The target was an actinomycete protein of the 2'-5' RNA ligase family, with the sequence: MTRPSTSAPWPGHSALVVPVPELERLVRARHEHYDPAYRSTDPRFAHAHITVLAPFIGPDDLLKADPVITHIASQTMAFDYELTRVATFPNGIIHVVPEPAGRFRELTAALSRAFPRFVPYAGIFGPGPESIVPHLTVDAVGPDVDELVVRRWVQPLMPVRARAERLQLSWYEPNACRTLRSWLLSRG

The starting design was a 64-residue minibinder: NKSSKLIKIVKELFKQVRKFLIFHFDSFSFYADDTKDPNYLKLFKIYETMYKIAKKLFKILKSQ

Computed backbone of the complex, before any changes:
Amino acid sequence: MTRPSTSAPWPGHSALVVPVPELERLVRARHEHYDPAYRSTDPRFAHAHITVLAPFIGPDDLLKADPVITHIASQTMAFDYELTRVATFPNGIIHVVPEPAGRFRELTAALSRAFPRFVPYAGIFGPGPESIVPHLTVDAVGPDVDELVVRRWVQPLMPVRARAERLQLSWYEPNACRTLRSWLLSRG
Amino acid sequence: NKSSKLIKIVKELFKQVRKFLIFHFDSFSFYADDTKDPNYLKLFKIYETMYKIAKKLFKILKSQ
């Protein structure tokens, strides 16, 4: 899994994520709407997720990274959070906001310290983990979708009371989106 | 006609930019094992530029 497909404009890439199964059907439908090639056939794959570190490693680096991520996961107590609010970033990404954000930021901070060559979101949110804005992407602003439309879609599901219980390494490649590895957080 | 074709082009531009934002924004930058394809950063900048252009064109077309 190291070469980009000649039929796709992008090479493969990865993200460390916390899956959010409560919104999986909605987000999967939006992904399929935009490009069915990004709908995964892997039942472990989380179309709905909160990213804690991206961009990240490729498959060839997983063997070296696995013990480090395993350790961080074992030192991180699984935690509850809620999804209650919809917001929009300046670039048009419409997302649901997890609250409280602190535990997600702590995960990103721990991972960033262990993998210093991987800067979260390529620095878009600013320097350091405290600048990170954890979020669950649903859609992007366009002629047919805005924040109010997304609020209507999520309203029947809100509030979502969720639990972060695992990290997953998601691989994004057209027709080959899949989970490369999963780690359980500590349950005490 | 020209106006109808332009609207279709702008809508398609929006669709491609929205796809990129949805599938790549959080993971923007680098493929797993290197920067052997420097065109990926170039592609990201192209899509960012396309988004800005699509927004401006759509506002102009909607105001007519």

The binder's first helix lay across the site, meeting a largely aromatic target surface around Tyr34 and Tyr38, an acid-bearing stretch from Asp139 to Asp144, and a patch formed by Phe89, Asn91 and Ile93. A loop and a second helix added contacts at the edges. All structures and binding outcomes described here were computed, and none was measured in an assay. Each trial introduced substitutions into the best binder so far, termed the template, and was compared with it.

In the first trial, due to Phe23 to Gln and Phe25 to Met, the predicted interaction was undermined. Phe23 had nestled among the target's His31, Tyr34, Asp35 and Tyr38, and Phe25 against its Phe89 and Ile93. The variant could not be placed reliably, but a polar amide seemed a poor replacement for the ring at position 23. The template was kept.

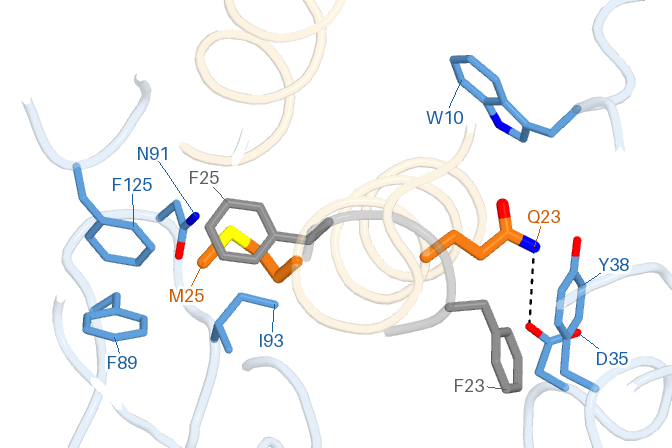
Phe23 to Gln and Phe25 to Met near target Tyr38, Phe89 and Ile93, with old side chains gray, new ones orange and target residues blue. Only one of the repeated predictions is pictured each time, with dashes for its possible hydrogen bonds; the text counts only contacts that most of the models share.

Had Phe14 to Arg and Phe25 to Tyr been adopted, the target would have been held more weakly, according to the model. Phe14 had covered the target's Gly142 and Pro143, which offer a charged side chain little, while tyrosine brought a hydroxyl to a position facing mostly nonpolar residues. With no dependable structure, either could have been responsible, and neither was kept.

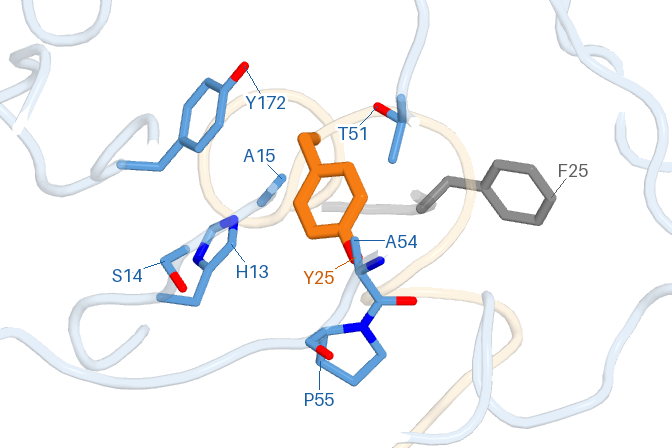
Phe25 to Tyr, overlaid on the earlier pose, with target His13, Thr51 and Ala54.

As far as predicted binding went, Phe28 to Leu with Tyr31 to Thr was roughly neutral. These loop rings had rested on the target's Ala122 and Pro11, respectively, and may have contributed little at this stage, although the variant's placement was uncertain. The template stood.

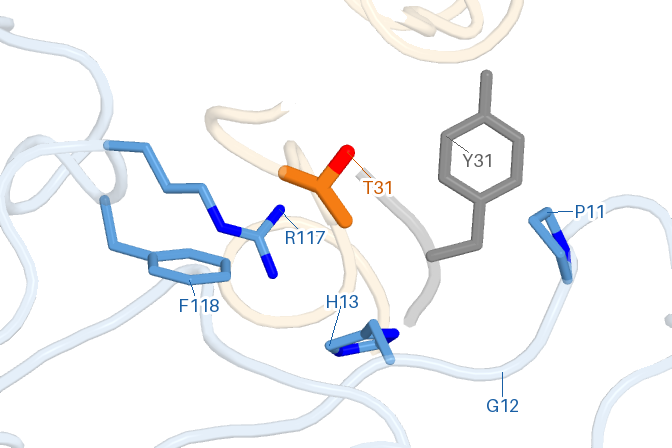
Tyr31 to Thr, overlaid on the earlier pose, with target Pro11, Gly12 and His13.

From what the model indicated, Lys19 to Leu with His24 to Leu likely diminished binding. Lys19 had formed a salt bridge with the target's Asp35, and His24 a hydrogen bond with its Tyr38. Leucine can make neither, though no trustworthy complex emerged to show which loss mattered. Both were discarded.

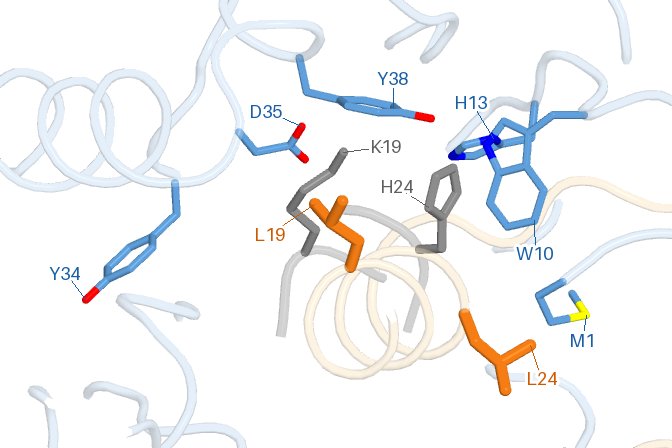
Lys19 to Leu and His24 to Leu, with target Trp10, Asp35 and Tyr38.

Carrying Lys11 to Glu and Lys15 to Phe, the binder was predicted to bind better than the template. Position 11 made no persistent contact in either form. Lys15 had only grazed the target's Tyr34, whereas phenylalanine lay against both His33 and Tyr34. This aromatic packing plausibly outweighed small losses at the target's Tyr38 and Pro11, and the variant became the template.

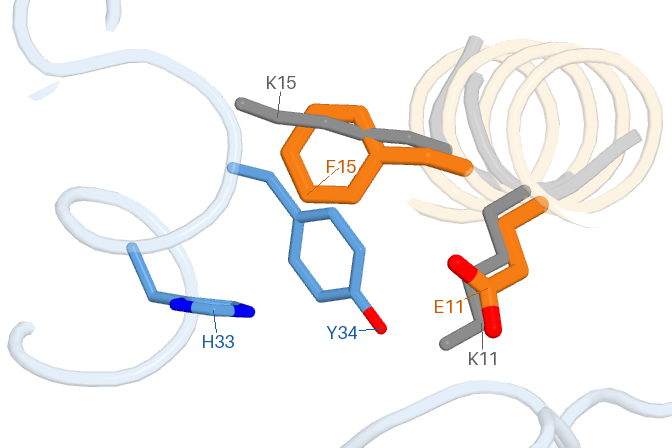
Lys11 to Glu and Lys15 to Phe, with target His33 and Tyr34.

The variant with Arg18 to Glu and Lys36 to Tyr behaved in the model as a severely compromised binder. Lys36 had had no lasting contact, but Arg18 had formed salt bridges with the target's Asp139 and Asp144 and hydrogen bonds with Tyr34 and the Ala140 backbone. Placing an acid among acids probably explained the decline, although no reliable pose was obtained. The pair was dropped.

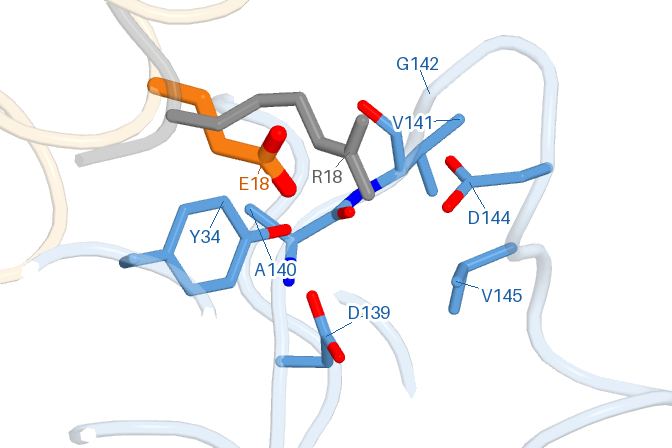
Arg18 to Glu, overlaid on the earlier pose, with target Tyr34, Asp139 and Asp144.

Due to Phe25 to Met and Phe58 to Tyr, the modelled interaction was reinforced. Methionine kept the target's Asn91 and Ile93 but not Phe89, tyrosine met Pro143 as phenylalanine had, and the binder's Asp26 lost its hydrogen bond to target Thr51. These contacts did not explain the gain. Both substitutions entered the template, and the tolerance of Met25 pointed to Gln23 as the likelier liability in the first trial.

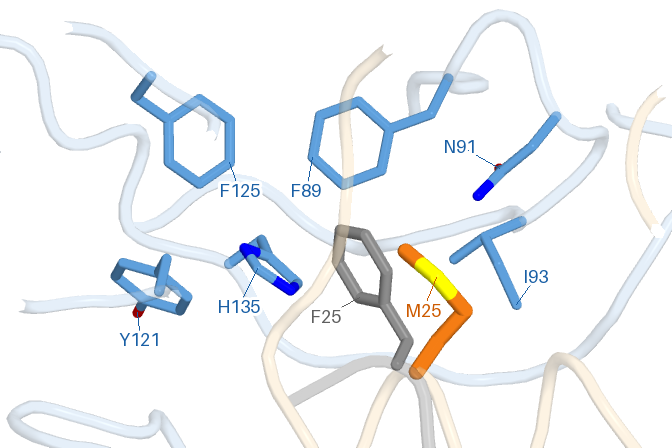
Phe25 to Met, with target Phe89, Asn91 and Ile93.

Were Asp34 to Trp and Glu48 to Ala adopted, a weaker hold on the target would be expected. Position 34 found no stable partner before or after, and alanine gave up the contact Glu48 had made with the target's Asn91. The binder also moved, drawing its Phe14 and Tyr51 away from target Val141, so the cost may have been partly indirect. The template was unchanged.

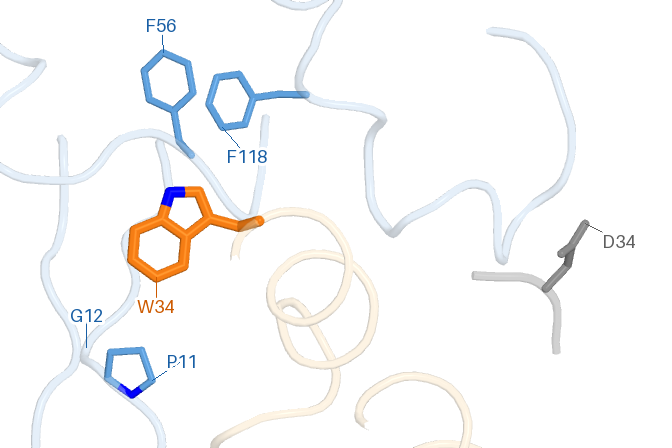
Asp34 to Trp, with the old binder overlaid on the new pose, and target Pro11, Phe56 and Phe118.

For predicted binding, Lys19 to Glu with Ala32 to Pro was strongly detrimental. Glutamate would turn the salt bridge with the target's Asp35 into repulsion, consistent with the earlier decline when Lys19 was replaced. Ala32 had made no sustained contact, but proline could have distorted the loop. The complex was too uncertain to separate these effects, and neither substitution was retained.

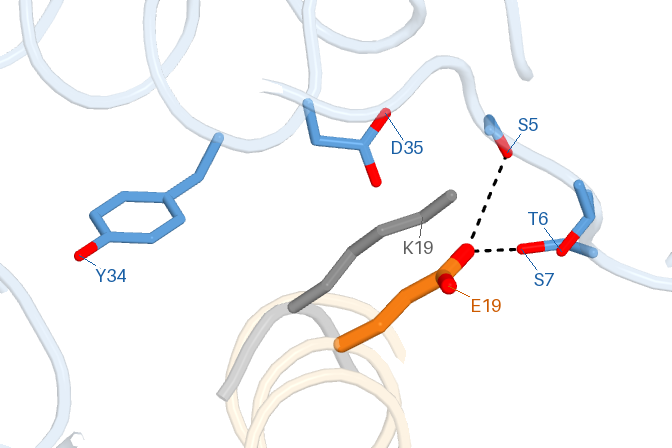
Lys19 to Glu, with target Tyr34 and Asp35.

By the model's account, Phe14 to Arg with Glu48 to Asn likely diminished binding greatly. Arginine only skimmed the target's Val141, Gly142 and Pro143, which the ring had covered, and the shorter asparagine scarcely reached its Asn91. The binder's Leu21 and Tyr51 also lost contacts there. Both positions had now featured in repeated declines, suggesting a need for a ring at 14 and for reach at 48. The template was kept.

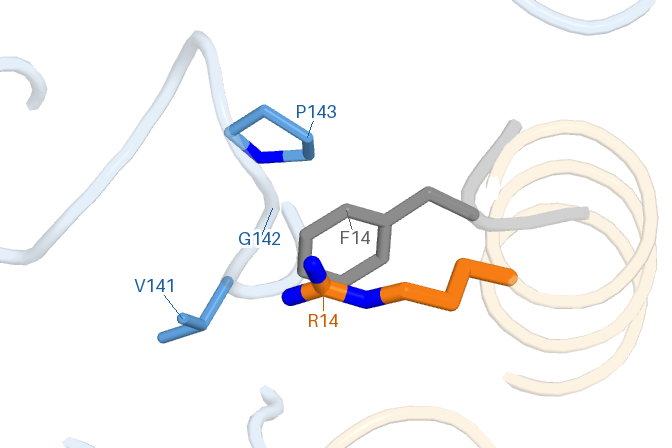
Phe14 to Arg, with target Val141, Gly142 and Pro143.

Carrying Thr35 to Val and Tyr51 to Leu, the binder was computed to bind worse than the template. Thr35 had merely brushed the target's Ala122, but Tyr51 had spanned its Asn91, Gly92 and Val141, which leucine hardly reached. The smaller side chain probably left this surface uncovered, and a new contact from binder Lys55 to Val141 came with several losses elsewhere. The variant was set aside.

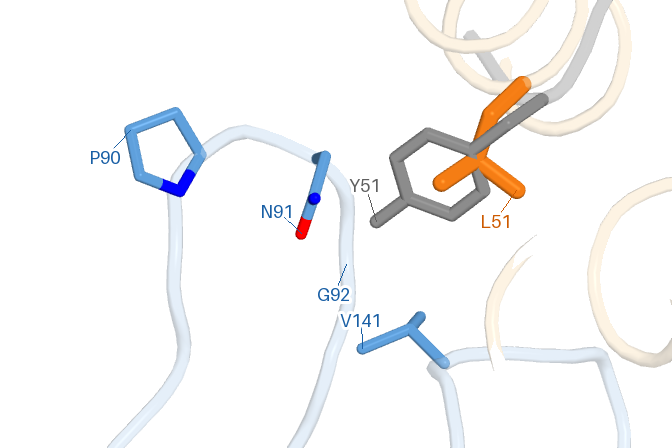
Tyr51 to Leu, with target Asn91, Gly92 and Val141.

The variant with Leu21 to Phe and Phe23 to Pro behaved as a much poorer binder in the prediction, and could not be positioned with confidence. Leu21 had fitted against the target's Asn91 and Ile93, where a ring might be crowded. Proline removed the Phe23 ring from beside target Tyr34 and Tyr38 and would also be expected to disrupt the helix. Neither was carried forward.

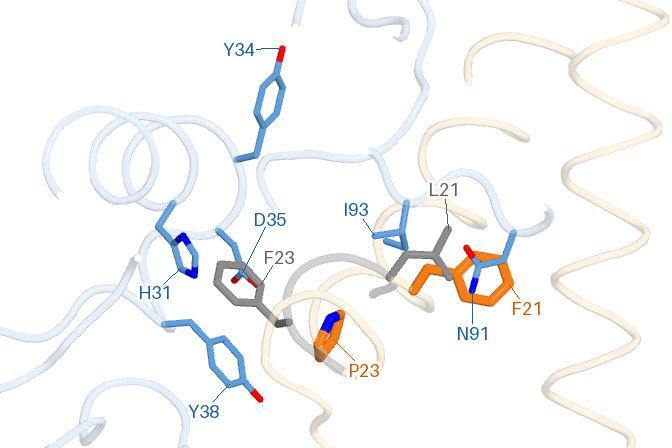
Leu21 to Phe and Phe23 to Pro, with target Tyr34, Tyr38, Asn91 and Ile93.

Owing to Phe14 to Trp and Ser27 to His, the predicted interaction was strengthened. Tryptophan preserved the packing over the target's Val141 to Pro143 and added a hydrogen bond to the Val141 backbone, as its ring NH allows. His27, like the serine, bonded to target His13, but touched Ala54 in place of Tyr172. The binder resettled, bringing its loop against target Tyr121 and Ala122. Either substitution may have helped, and both joined the template.

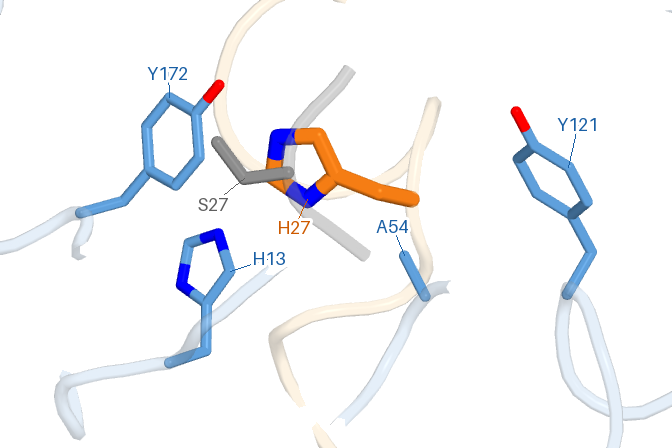
Ser27 to His, with target His13, Ala54 and Tyr172.

Had Asp26 to Asn and His27 to Phe been adopted, the modelled hold on the target would have been far weaker. Asp26 had hydrogen-bonded to the target's His135 and Thr137, and His27 to its His13. Phenylalanine has no polar side-chain atom for such a bond, and asparagine alters the pattern of donors and acceptors, but no credible structure distinguished these explanations. The template stood.

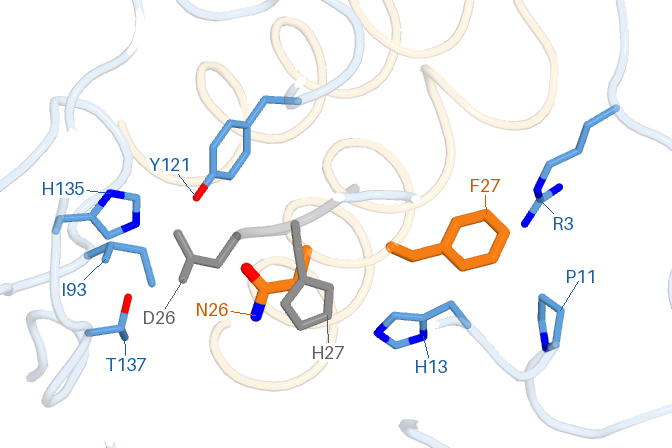
Asp26 to Asn and His27 to Phe, overlaid on the earlier pose, with target His13, His135 and Thr137.

As far as computed binding went, His24 to Phe with Asp26 to Ser was beneficial. Position 24 exchanged the target's Trp10 and Tyr38 for nonpolar contact with Ile124. Ser26 gave up the aspartate's bonds but hydrogen-bonded to target His49 and, through its backbone, to His49, Thr51 and Tyr121. The binder's Met25 gained packing against target Phe89 and Ile93, suggesting that the small serine let the helix end seat more closely. Both were carried forward.

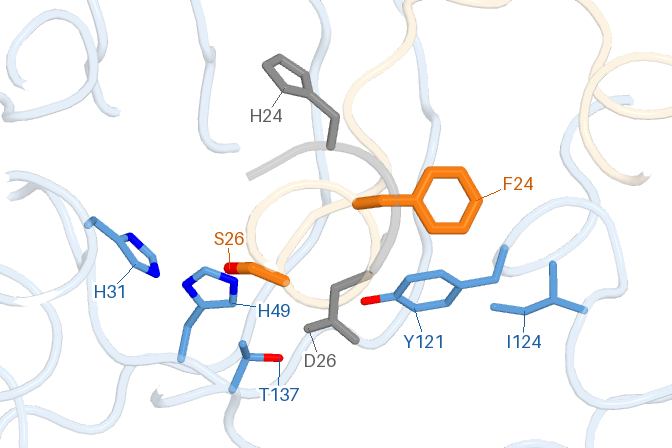
His24 to Phe and Asp26 to Ser, with the old binder overlaid on the new pose, and target His49, Tyr121 and Ile124.

According to the model, Phe30 to Pro with Leu41 to Val likely reduced binding. Proline reached the target's Phe89 and Phe125, whereas Phe30 had only grazed His13 and Pro55, but valine lost the contacts of Leu41 with Ala122 and Ile124. The binder was displaced, parting its Phe24 from target Ile124 and its Met25 from Phe89 and Ile93. These losses apparently outweighed the new contacts, and the pair was dropped.

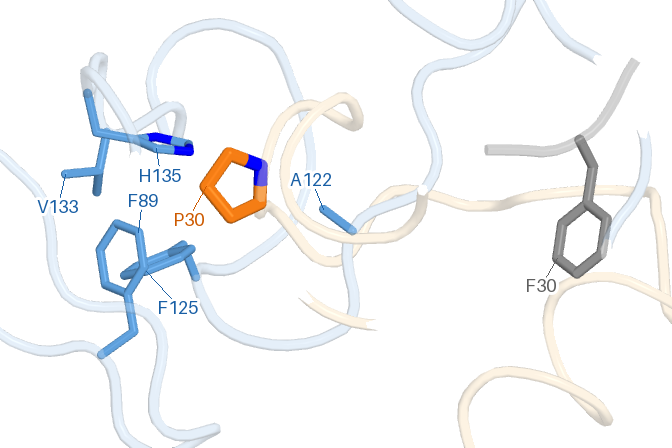
Phe30 to Pro, with the old binder overlaid on the new pose, and target Phe89 and Phe125.

Carrying Asp33 to Glu and Asp37 to Asn, the binder was predicted to bind much like the template. A backbone hydrogen bond from position 33 to the target's Arg117 disappeared, as did the contact of position 37 with its Arg3, implying that these loop contacts mattered little. The template was retained.

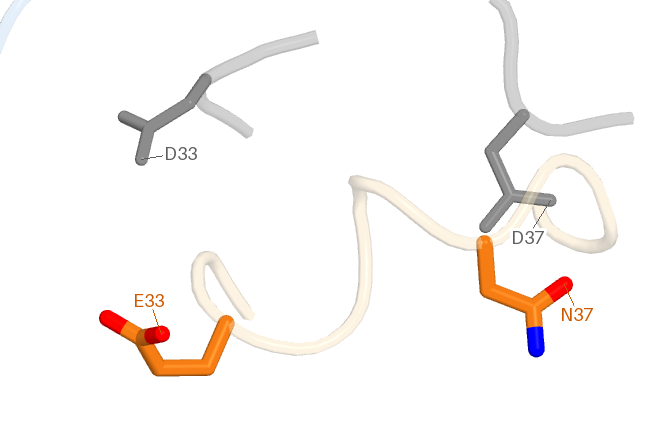
Asp33 to Glu and Asp37 to Asn, with the old binder overlaid on the new pose and no target residue near enough to draw.

The best design overall was the one formed on adding Phe24 and Ser26, and it also carried Glu11, Trp14, Phe15, Met25, His27 and Tyr58. It had a confidently modelled interface and was predicted to bind far better than the start. Its sequence was: NKSSKLIKIVEELWFQVRKFLIFFMSHFSFYADDTKDPNYLKLFKIYETMYKIAKKLYKILKSQ

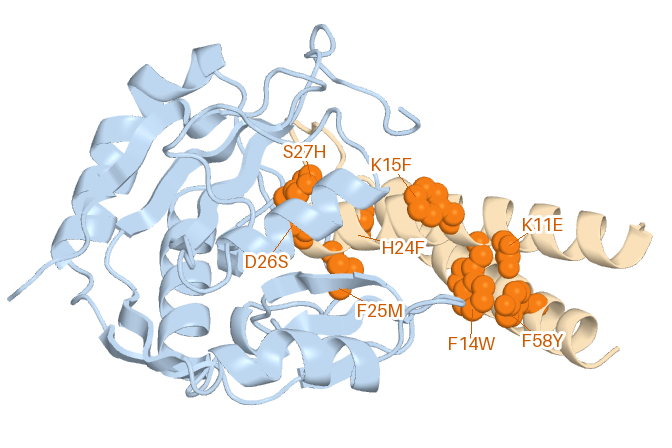
The final complex, with the target pale blue, the binder pale orange and side chains differing from the start as orange spheres.

Because substitutions came in pairs, preferences at single positions remained inferences. The predictions favored an interface carried by the first helix, with Arg18 facing the target's Asp144 and Lys19 facing its Asp35. Around these charges they favored aromatic side chains: tryptophan at 14 over target Val141 to Pro143, and phenylalanine at 15 and 23 around Tyr34 and at 24 against Ile124. Leu21 and a flexible Met25 suited the target's Ile93 patch, while a small serine at 26 and a polar histidine at 27 suited its His49 and His13. On the second helix, Leu41 against target Ile124, and Glu48 and Tyr51 against Asn91, appeared worth preserving, whereas loop positions 33 and 37 tolerated conservative change. The predictions disfavored acids at 18 or 19, arginine at 14, loss of the ring at 23, phenylalanine at 27, shorter side chains at 41, 48 or 51, and proline at 23, 30 or 32.